A nanobody against a hotdog fold thioesterase from Burkholderiales

The starting design is a nanobody that sits with its CDR2 and CDR3 loops against a helix and a C-terminal loop of its target, a hotdog fold thioesterase from Burkholderiales. All structures and binding effects described here come from computational prediction, not from measurement.

Target sequence: MNTEDSNDLQRLAEGCMQLMRARDHTLTRFGITVDAIGPGTARLSMMFDETTANGLGMAHGGFIFLLADCAFAYACNSRNRYAVGQFCNIVYIKAGEKSGRYTATAEERSLTARSGVYDVTVRDEDLQLIAEFRGHSRIVEGTYFPE

Starting nanobody: EVQLQASGGGLVQAGGSLRLSCAASGRTFDTIATAWFRQAPGKEREFVTAIFMIGLLTSYTDSVKGRFTISRDNAKNTVYLEMNSLKPEDTAVYYCATSTNTDVHYYRREDYYNYWGQGTQVTVSS

Predicted complex (target, then binder):
């Protein structure tokens, strides 16, 4: 419709995010918010407290992984193709305090016709690096909007 | 609850232009898509065009591509249909409709839309 291709890609990313989020009960259940979205990028955050702490009183690694995985999922689904995680890994850099707002920022590193690579950082509210996550996505049949 | 007011119809010569408006009021926050349908005398109501409010992406039936343009004025909560190069075959009652349904792939179907405006008559004389 318009001649501003970067604006079209941004609008598409926002539309894909809103359709995906409308049915995303995980975000609602755990209070995860989508703070920013763009083509191949996403920033999500979550409030941590005693209900998300592990048995040592620190931020539970499973919830850190969940937040990173959500950011990965929104980033790889931002280009109007359904994408699923095929392989993921996380490195926990620093033990996180049990309380505070944690933020996951996902960025696309590469994209082919059928796969993508995304890096996600998880930081606490003091911006300390808590974890590094890498997700490998697989593009599957289907789109969020008709083409 | 959403109320839709379609307006802007009239009589025009072939090759002419008209602009239709669909003004929305009420609880419009959840609107996913707005579309125009049309019904010619003796025919089934058919899809013309839609705009997806999220992302502002658009779609057109083949017979109007390049001639019709759908757009949105966010400040007025109004969707427009600019109709150019009008043909006698475009003669119909035009209806606007909105949907809150996130299954957007069904957007060409009438039953995808849960709110409908009153029609506005467009008559194109040869």
């Amino acid at each position: 419709m318009n001649t501003e291709d970067s604006n079209d890609l941004q609008r598409l990313a926002e539309g894909c995010m809103q359709l995906m989020r409308a049915r995303d009960h995980t975000l609602t259940r755990f209070g995860i918010t989508v703070d920013a979205i763009g083509p191949g990028t996403a920033r999500l955050s979550m409030m941590f407290d005693e209900t998300t702490a592990n048995g040592l009183g620190m931020a539970h690694g499973g919830f850190i992984f969940l937040l990173a995985d959500c950011a990965f999922a929104y980033a790889c689904n931002s280009r109007n193709r359904y994408a699923v995680g095929q392989f993921c890994n996380i490195v926990y850099i620093k033990a996180g305090e049990k309380s505070g707002r944690y933020t996951a920022t996902a960025e696309e590193r590469s994209l082919t016709a059928r796969s993508g690579v995304y890096d996600v950082t998880v930081r606490d509210e003091d911006l300390q690096l808590i974890a590094e996550f890498r997700g490998h996505s697989r593009i599957v049949e289907g789109t969020y909007f008709p083409e | 609850e959403v109320q839709l007011q379609a307006s802007g119809g009239g009589l025009v010569q072939a090759g002419g232009s008209l602009r239709l408006s669909c003004a929305a009021s009420g609880r419009t926050f959840d609107t996913i898509a707005t579309a125009w349908f049309r019904q010619a005398p003796g025919k089934e109501r058919e899809f013309v065009t839609a705009i997806f409010m999220i992302g502002l992406l658009t779609s057109y039936t083949d017979s109007v591509k390049g001639r019709f343009t759908i757009s949105r004025d966010n400040a007025k909560n109004t969707v427009y249909l600019e109709m150019n190069s009008l043909k006698p075959e475009d003669t119909a009652v035009y209806y606007c409709a909105t949907s809150t349904n996130t299954d957007v792939h069904y957007y060409r179907r009438e039953d995808y839309y849960n709110y409908w405006g009153q029609g506005t008559q467009v008559t194109v004389s040869s």

Residues are numbered sequentially along each chain, not by an antibody scheme. In CDR2, Phe52, Ile54 and Leu57 gather around the target's Phe145, and Ile54 also reaches Gln18 and Leu19 on the target helix. In CDR3, Thr102 rests on the target's Leu19 and hydrogen bonds to its Arg23, while Val104 lies against Leu19 and Phe145. The nanobody's His105 hydrogen bonds to the backbone of target Thr143 and, like Tyr107, touches target Pro146.

Each variant carries one mutation in the nanobody and is compared with the parent sequence, the best design up to that point.

Ile54Leu, in CDR2, comes out behind in the prediction. Isoleucine lies against the target's Gln18, Leu19 and Phe145, whereas the leucine variant cannot be placed on the target with confidence. The two side chains differ only in where they branch, so shape may matter in this pose.

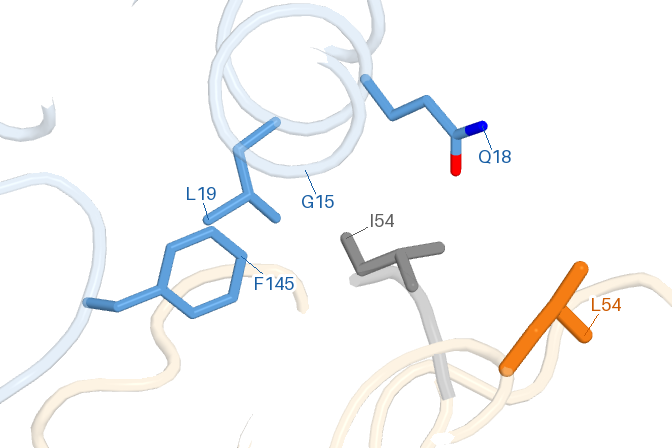
Ile54Leu laid onto the parent's pose near target Gln18, Leu19 and Phe145, with the old side chain gray, the new one orange and target residues blue. Dashes in these pictures mark polar contacts in a single prediction; the description keeps to bonds found in a majority of the models.

Ile54Phe is expected to hurt. It puts an aromatic ring in the same place and again yields no reliable pose. The ring may be hard to accommodate as this parent sits, but there are no dependable contacts to confirm that.

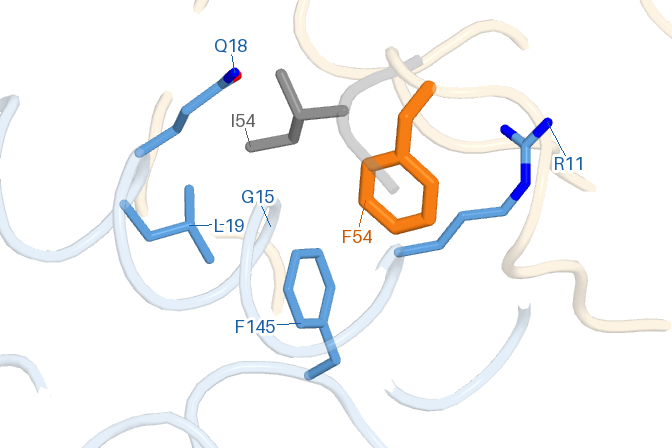
Ile54Phe laid onto the parent's pose, with target Arg11, Gly15, Gln18, Leu19 and Phe145.

In CDR3, Val104Met falls behind in the prediction. The compact valine fits against the target's Leu19 and Phe145, and with methionine the binding mode becomes uncertain. A longer, more flexible side chain may be a poor match for that space.

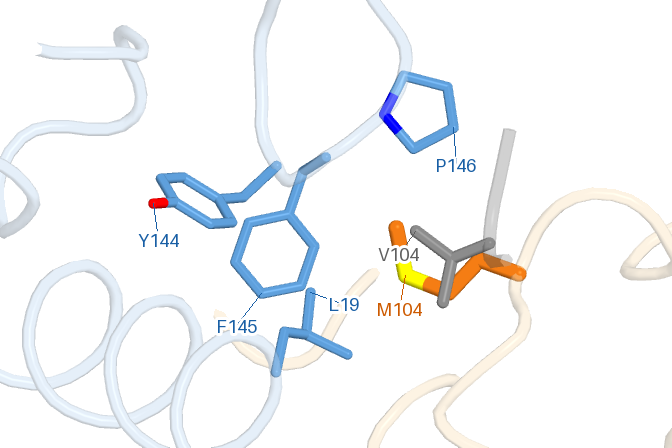
Val104Met with target Leu19, Tyr144, Phe145 and Pro146.

Leu56Ser, in CDR2, is expected to make little difference. Leucine only grazes the target's Arg11, and serine does likewise, so there is little packing to lose. The nanobody's Phe52 and Leu57 pick up contact with target Met1 without evident benefit. The parent sequence is still the starting design.

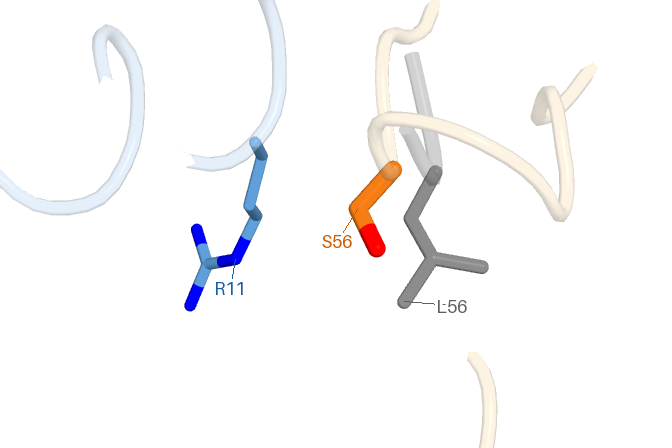
Leu56Ser beside target Arg11.

Val104Thr comes out ahead in the prediction. Threonine has nearly the shape of valine, with a hydroxyl in place of one methyl. It stays against the target's Phe145 and adds a hydrogen bond to the backbone of target Tyr144, though its contact with Leu19 drops out in this model. The pose shifts, bringing the nanobody's Met53 onto target Gly15, Leu19 and Phe145 and taking Ile54 off Gln18. The new hydrogen bond plausibly anchors this arrangement. Thr104 is carried forward.

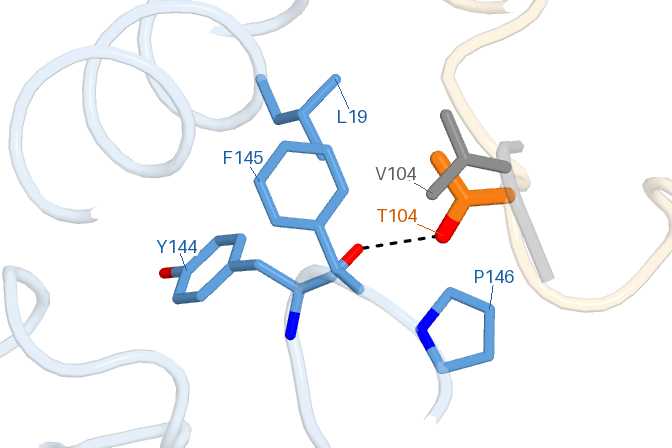
Val104Thr with target Leu19, Tyr144, Phe145 and Pro146.

Leu57Pro, in CDR2, is expected to help. Leucine touches the target's Met1 and Phe145, while proline has no persistent partner, and the neighboring Leu56 loses target Asp8. The contacts therefore do not explain the gain. One possibility is that proline, which restricts the backbone, steadies a useful loop conformation. The parent sequence now holds Pro57 and Thr104.

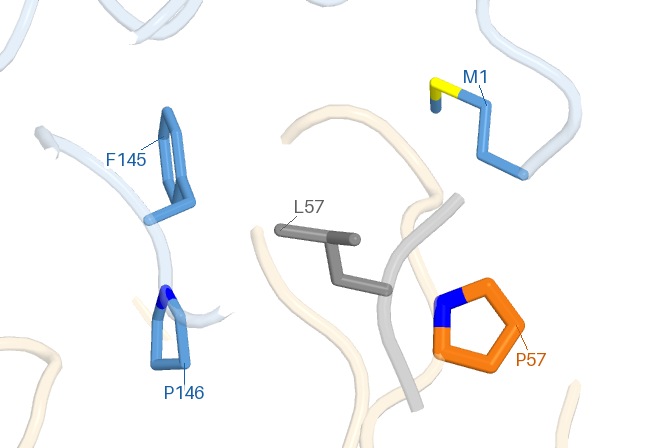
Leu57Pro with target Met1, Phe145 and Pro146.

With Ile54Val, the prediction is about level. In the current parent, Ile54 lies against the target's Arg11, Leu12 and Phe145, and the shorter valine touches Glu14 instead. That this exchange costs so little suggests that isoleucine's particular contacts are not essential here. The parent sequence keeps Ile54.

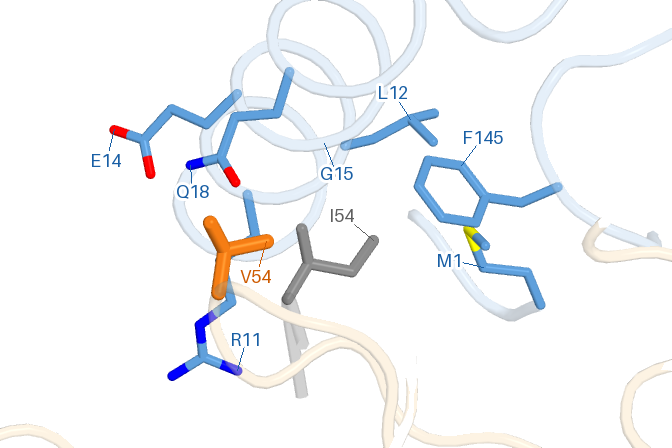
Ile54Val with target Arg11, Leu12, Glu14 and Phe145 among the surrounding residues.

Gly55Pro comes out behind in the prediction. This CDR2 glycine has no lasting contact with the target, and proline reaches its Asp8 and Arg11. Meanwhile the nanobody's Met53 and Thr104 both lose target Leu19. Glycine allows backbone angles that proline cannot adopt, so the mutation may distort the loop, trading central packing for contacts at the edge.

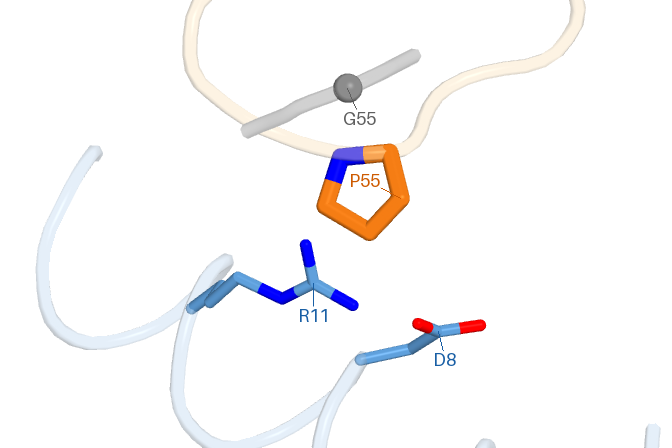
Gly55Pro near target Asp8 and Arg11, with the parent laid onto the variant's pose.

Thr104Val, which restores the original residue, is expected to hurt badly. Valine touches the target's Leu19 and Phe145, just as threonine does in this parent, but it cannot hydrogen bond to the Tyr144 backbone. The nanobody's Met53 also leaves Leu19 and Phe145, and Ile32 in CDR1 leaves Leu19. Because the two side chains are so close in shape, the comparison points to the hydroxyl as a support for packing well beyond its own position.

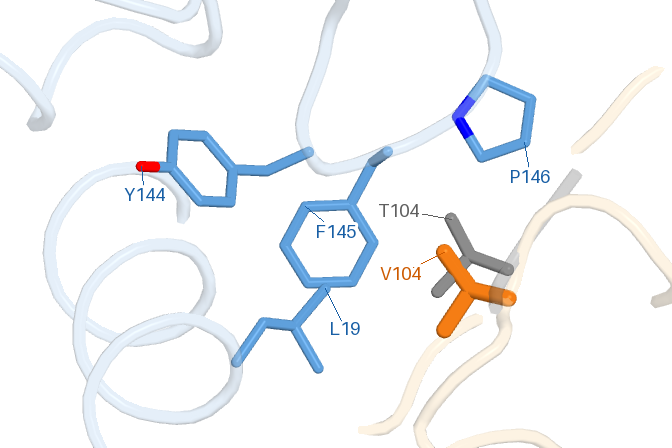
Thr104Val with target Leu19, Tyr144, Phe145 and Pro146.

The prediction puts Tyr107Ile, in CDR3, behind its parent. Tyrosine rests on the target's Pro146, and isoleucine finds no consistent contact. Aromatic faces stack well against proline rings, and the shorter, branched side chain probably lacks both the reach and the flat surface.

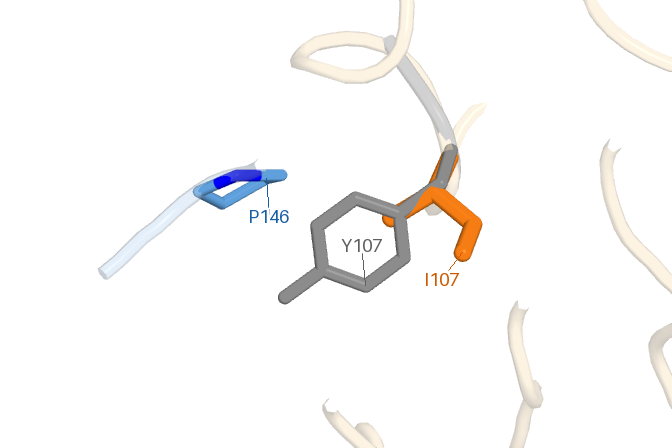
Tyr107Ile beside target Pro146.

Thr102Lys, also in CDR3, is expected to hurt. Threonine touches the target's Leu19 and hydrogen bonds to its Arg23. Lysine keeps Leu19 and reaches target Ala22, but the hydrogen bond disappears, and the nanobody's Thr104 loses Leu19. A positive charge brought near an arginine may add to the cost.

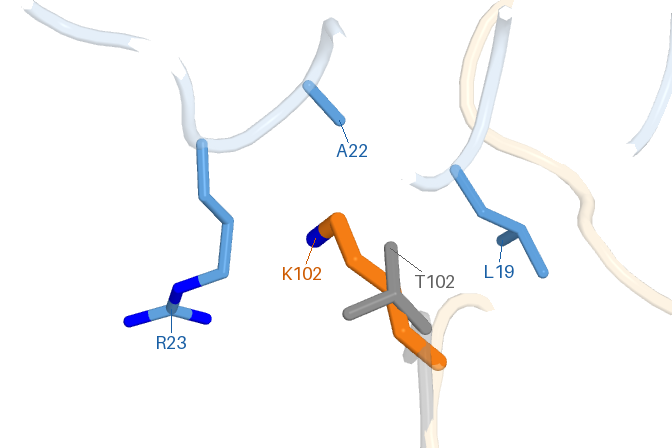
Thr102Lys with target Leu19, Ala22 and Arg23.

Ile54Phe, now made in the parent with Pro57 and Thr104, comes out ahead in the prediction. Where isoleucine touches the target's Arg11, Leu12 and Phe145, the ring lies along the helix against Arg11, Glu14, Gly15 and Gln18. The nanobody's Leu56 also gains contact with Arg11. Having no side chain, Gly15 leaves a shallow hollow that a flat ring can cover, flanked by the aliphatic parts of longer residues. The same mutation is unfavorable in the starting design, so its value seems to depend on the pose and loop arrangement reached since then. Phe54 joins the parent sequence.

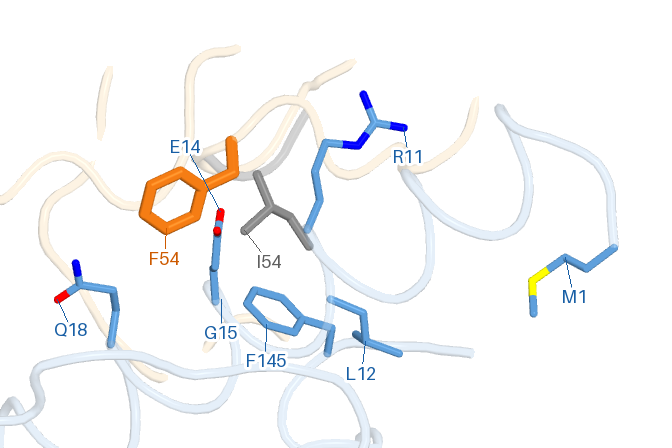
Ile54Phe with target Arg11, Glu14, Gly15 and Gln18 among the surrounding residues.

Thr104Ser is expected to hurt. Serine preserves the hydrogen bond to the backbone of target Tyr144 but gives up the packing on Leu19 and Phe145. The nanobody's Met53 also comes away from target Gly15, Leu19 and Phe145. Taken with the valine and methionine variants, this suggests that the position needs both a hydroxyl and compact nonpolar bulk.

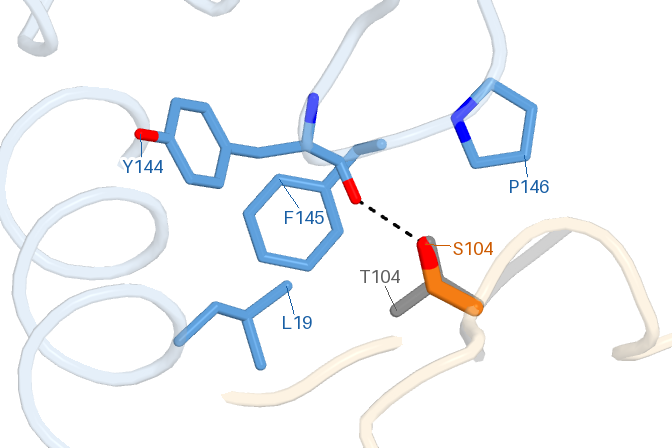
Thr104Ser with target Leu19, Tyr144, Phe145 and Pro146.

Leu56Val ends up behind in the prediction. Leu56, peripheral at the start, now lies against the target's Arg11, Leu12 and Phe145. Valine keeps these partners, although the nanobody's Met53 loses target Gly15. The smaller side chain may fill the space less completely, something the list of partners would not reveal.

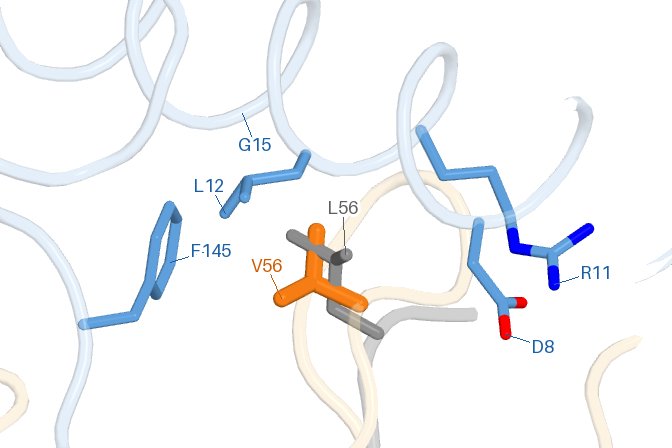
Leu56Val with target Asp8, Arg11, Leu12, Gly15 and Phe145.

Leu56Ile is predicted to be roughly neutral. Isoleucine matches leucine in size and meets the same target residues, Arg11, Leu12 and Phe145. Set beside the valine result, this suggests that volume matters more than branching in the present pose. The parent sequence retains Leu56.

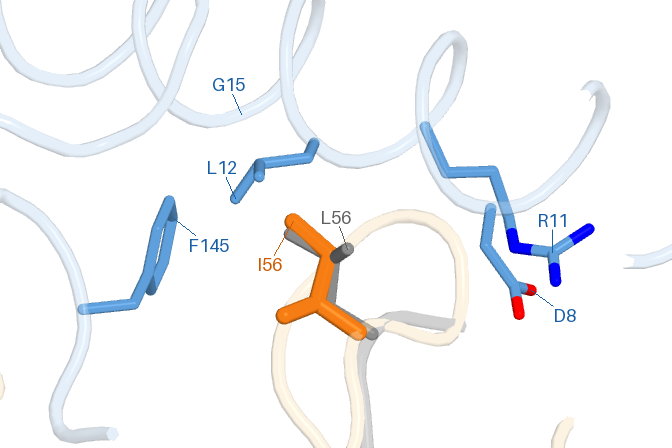
Leu56Ile with target Asp8, Arg11, Leu12, Gly15 and Phe145.

Phe52Ser, in CDR2, comes out far behind in the prediction. The phenylalanine ring lies against the target's Phe145 and Pro146, and without it no credible pose emerges. A small polar side chain cannot replace that ring-to-ring packing, which is probably one of the main supports of the interface.

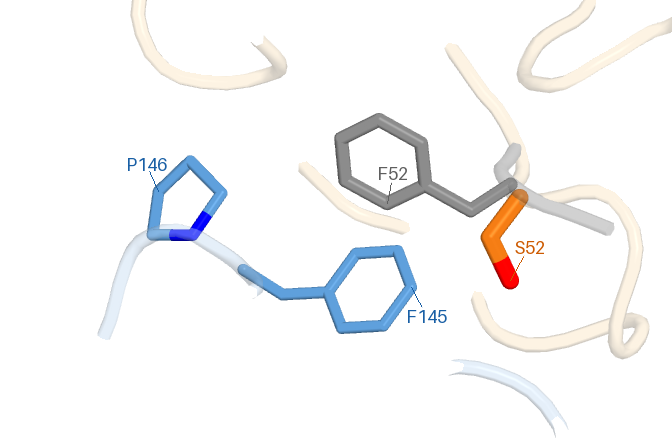
Phe52Ser laid onto the parent's pose, with target Phe145 and Pro146.

The best design overall carries Ile54Phe, Leu57Pro and Val104Thr. It comes out far ahead of the starting design in the prediction, although confidence in its modelled interface is only moderate.

Final nanobody: EVQLQASGGGLVQAGGSLRLSCAASGRTFDTIATAWFRQAPGKEREFVTAIFMFGLPTSYTDSVKGRFTISRDNAKNTVYLEMNSLKPEDTAVYYCATSTNTDTHYYRREDYYNYWGQGTQVTVSS

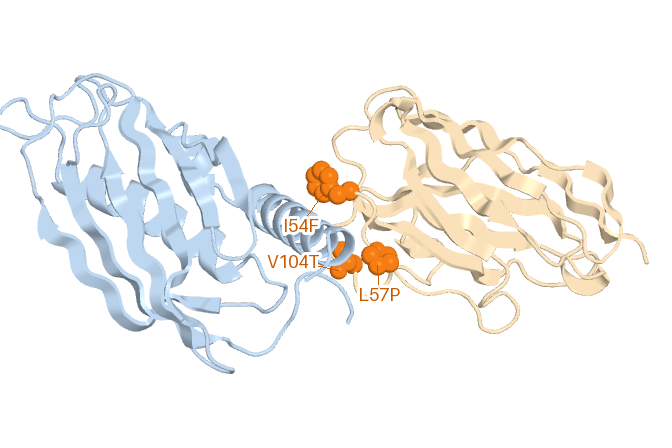
The final complex, with the target pale blue, the nanobody pale orange and the side chains that differ from the start as orange spheres.

Against this target, the predictions favor a binder that covers the largely nonpolar patch formed by Leu19, Phe145 and Pro146 and extends along the helix around Gly15. The clearest preferences are for an aromatic residue at nanobody position 52, against the target's Phe145 and Pro146, and for threonine at 104, which combines close packing with a hydrogen bond to the target's Tyr144 backbone. With Thr104 and Pro57 in place, they favor phenylalanine at 54 over the helix and leucine or isoleucine at 56. Tyrosine suits 107, against target Pro146, and the small, neutral threonine suits 102, beside target Leu19. The nanobody's Met53, Ile32 and His105 complete the modelled interface, though no variant tests them directly.

The predictions disfavor removing the rings at 52 or 107, stripping the hydroxyl or methyl from Thr104, shortening 56 once it is engaged, placing proline at 55, and bringing lysine at 102 near the target's Arg23. New contacts at the rim appear to be a poor exchange for packing on the target's Leu19 and Phe145.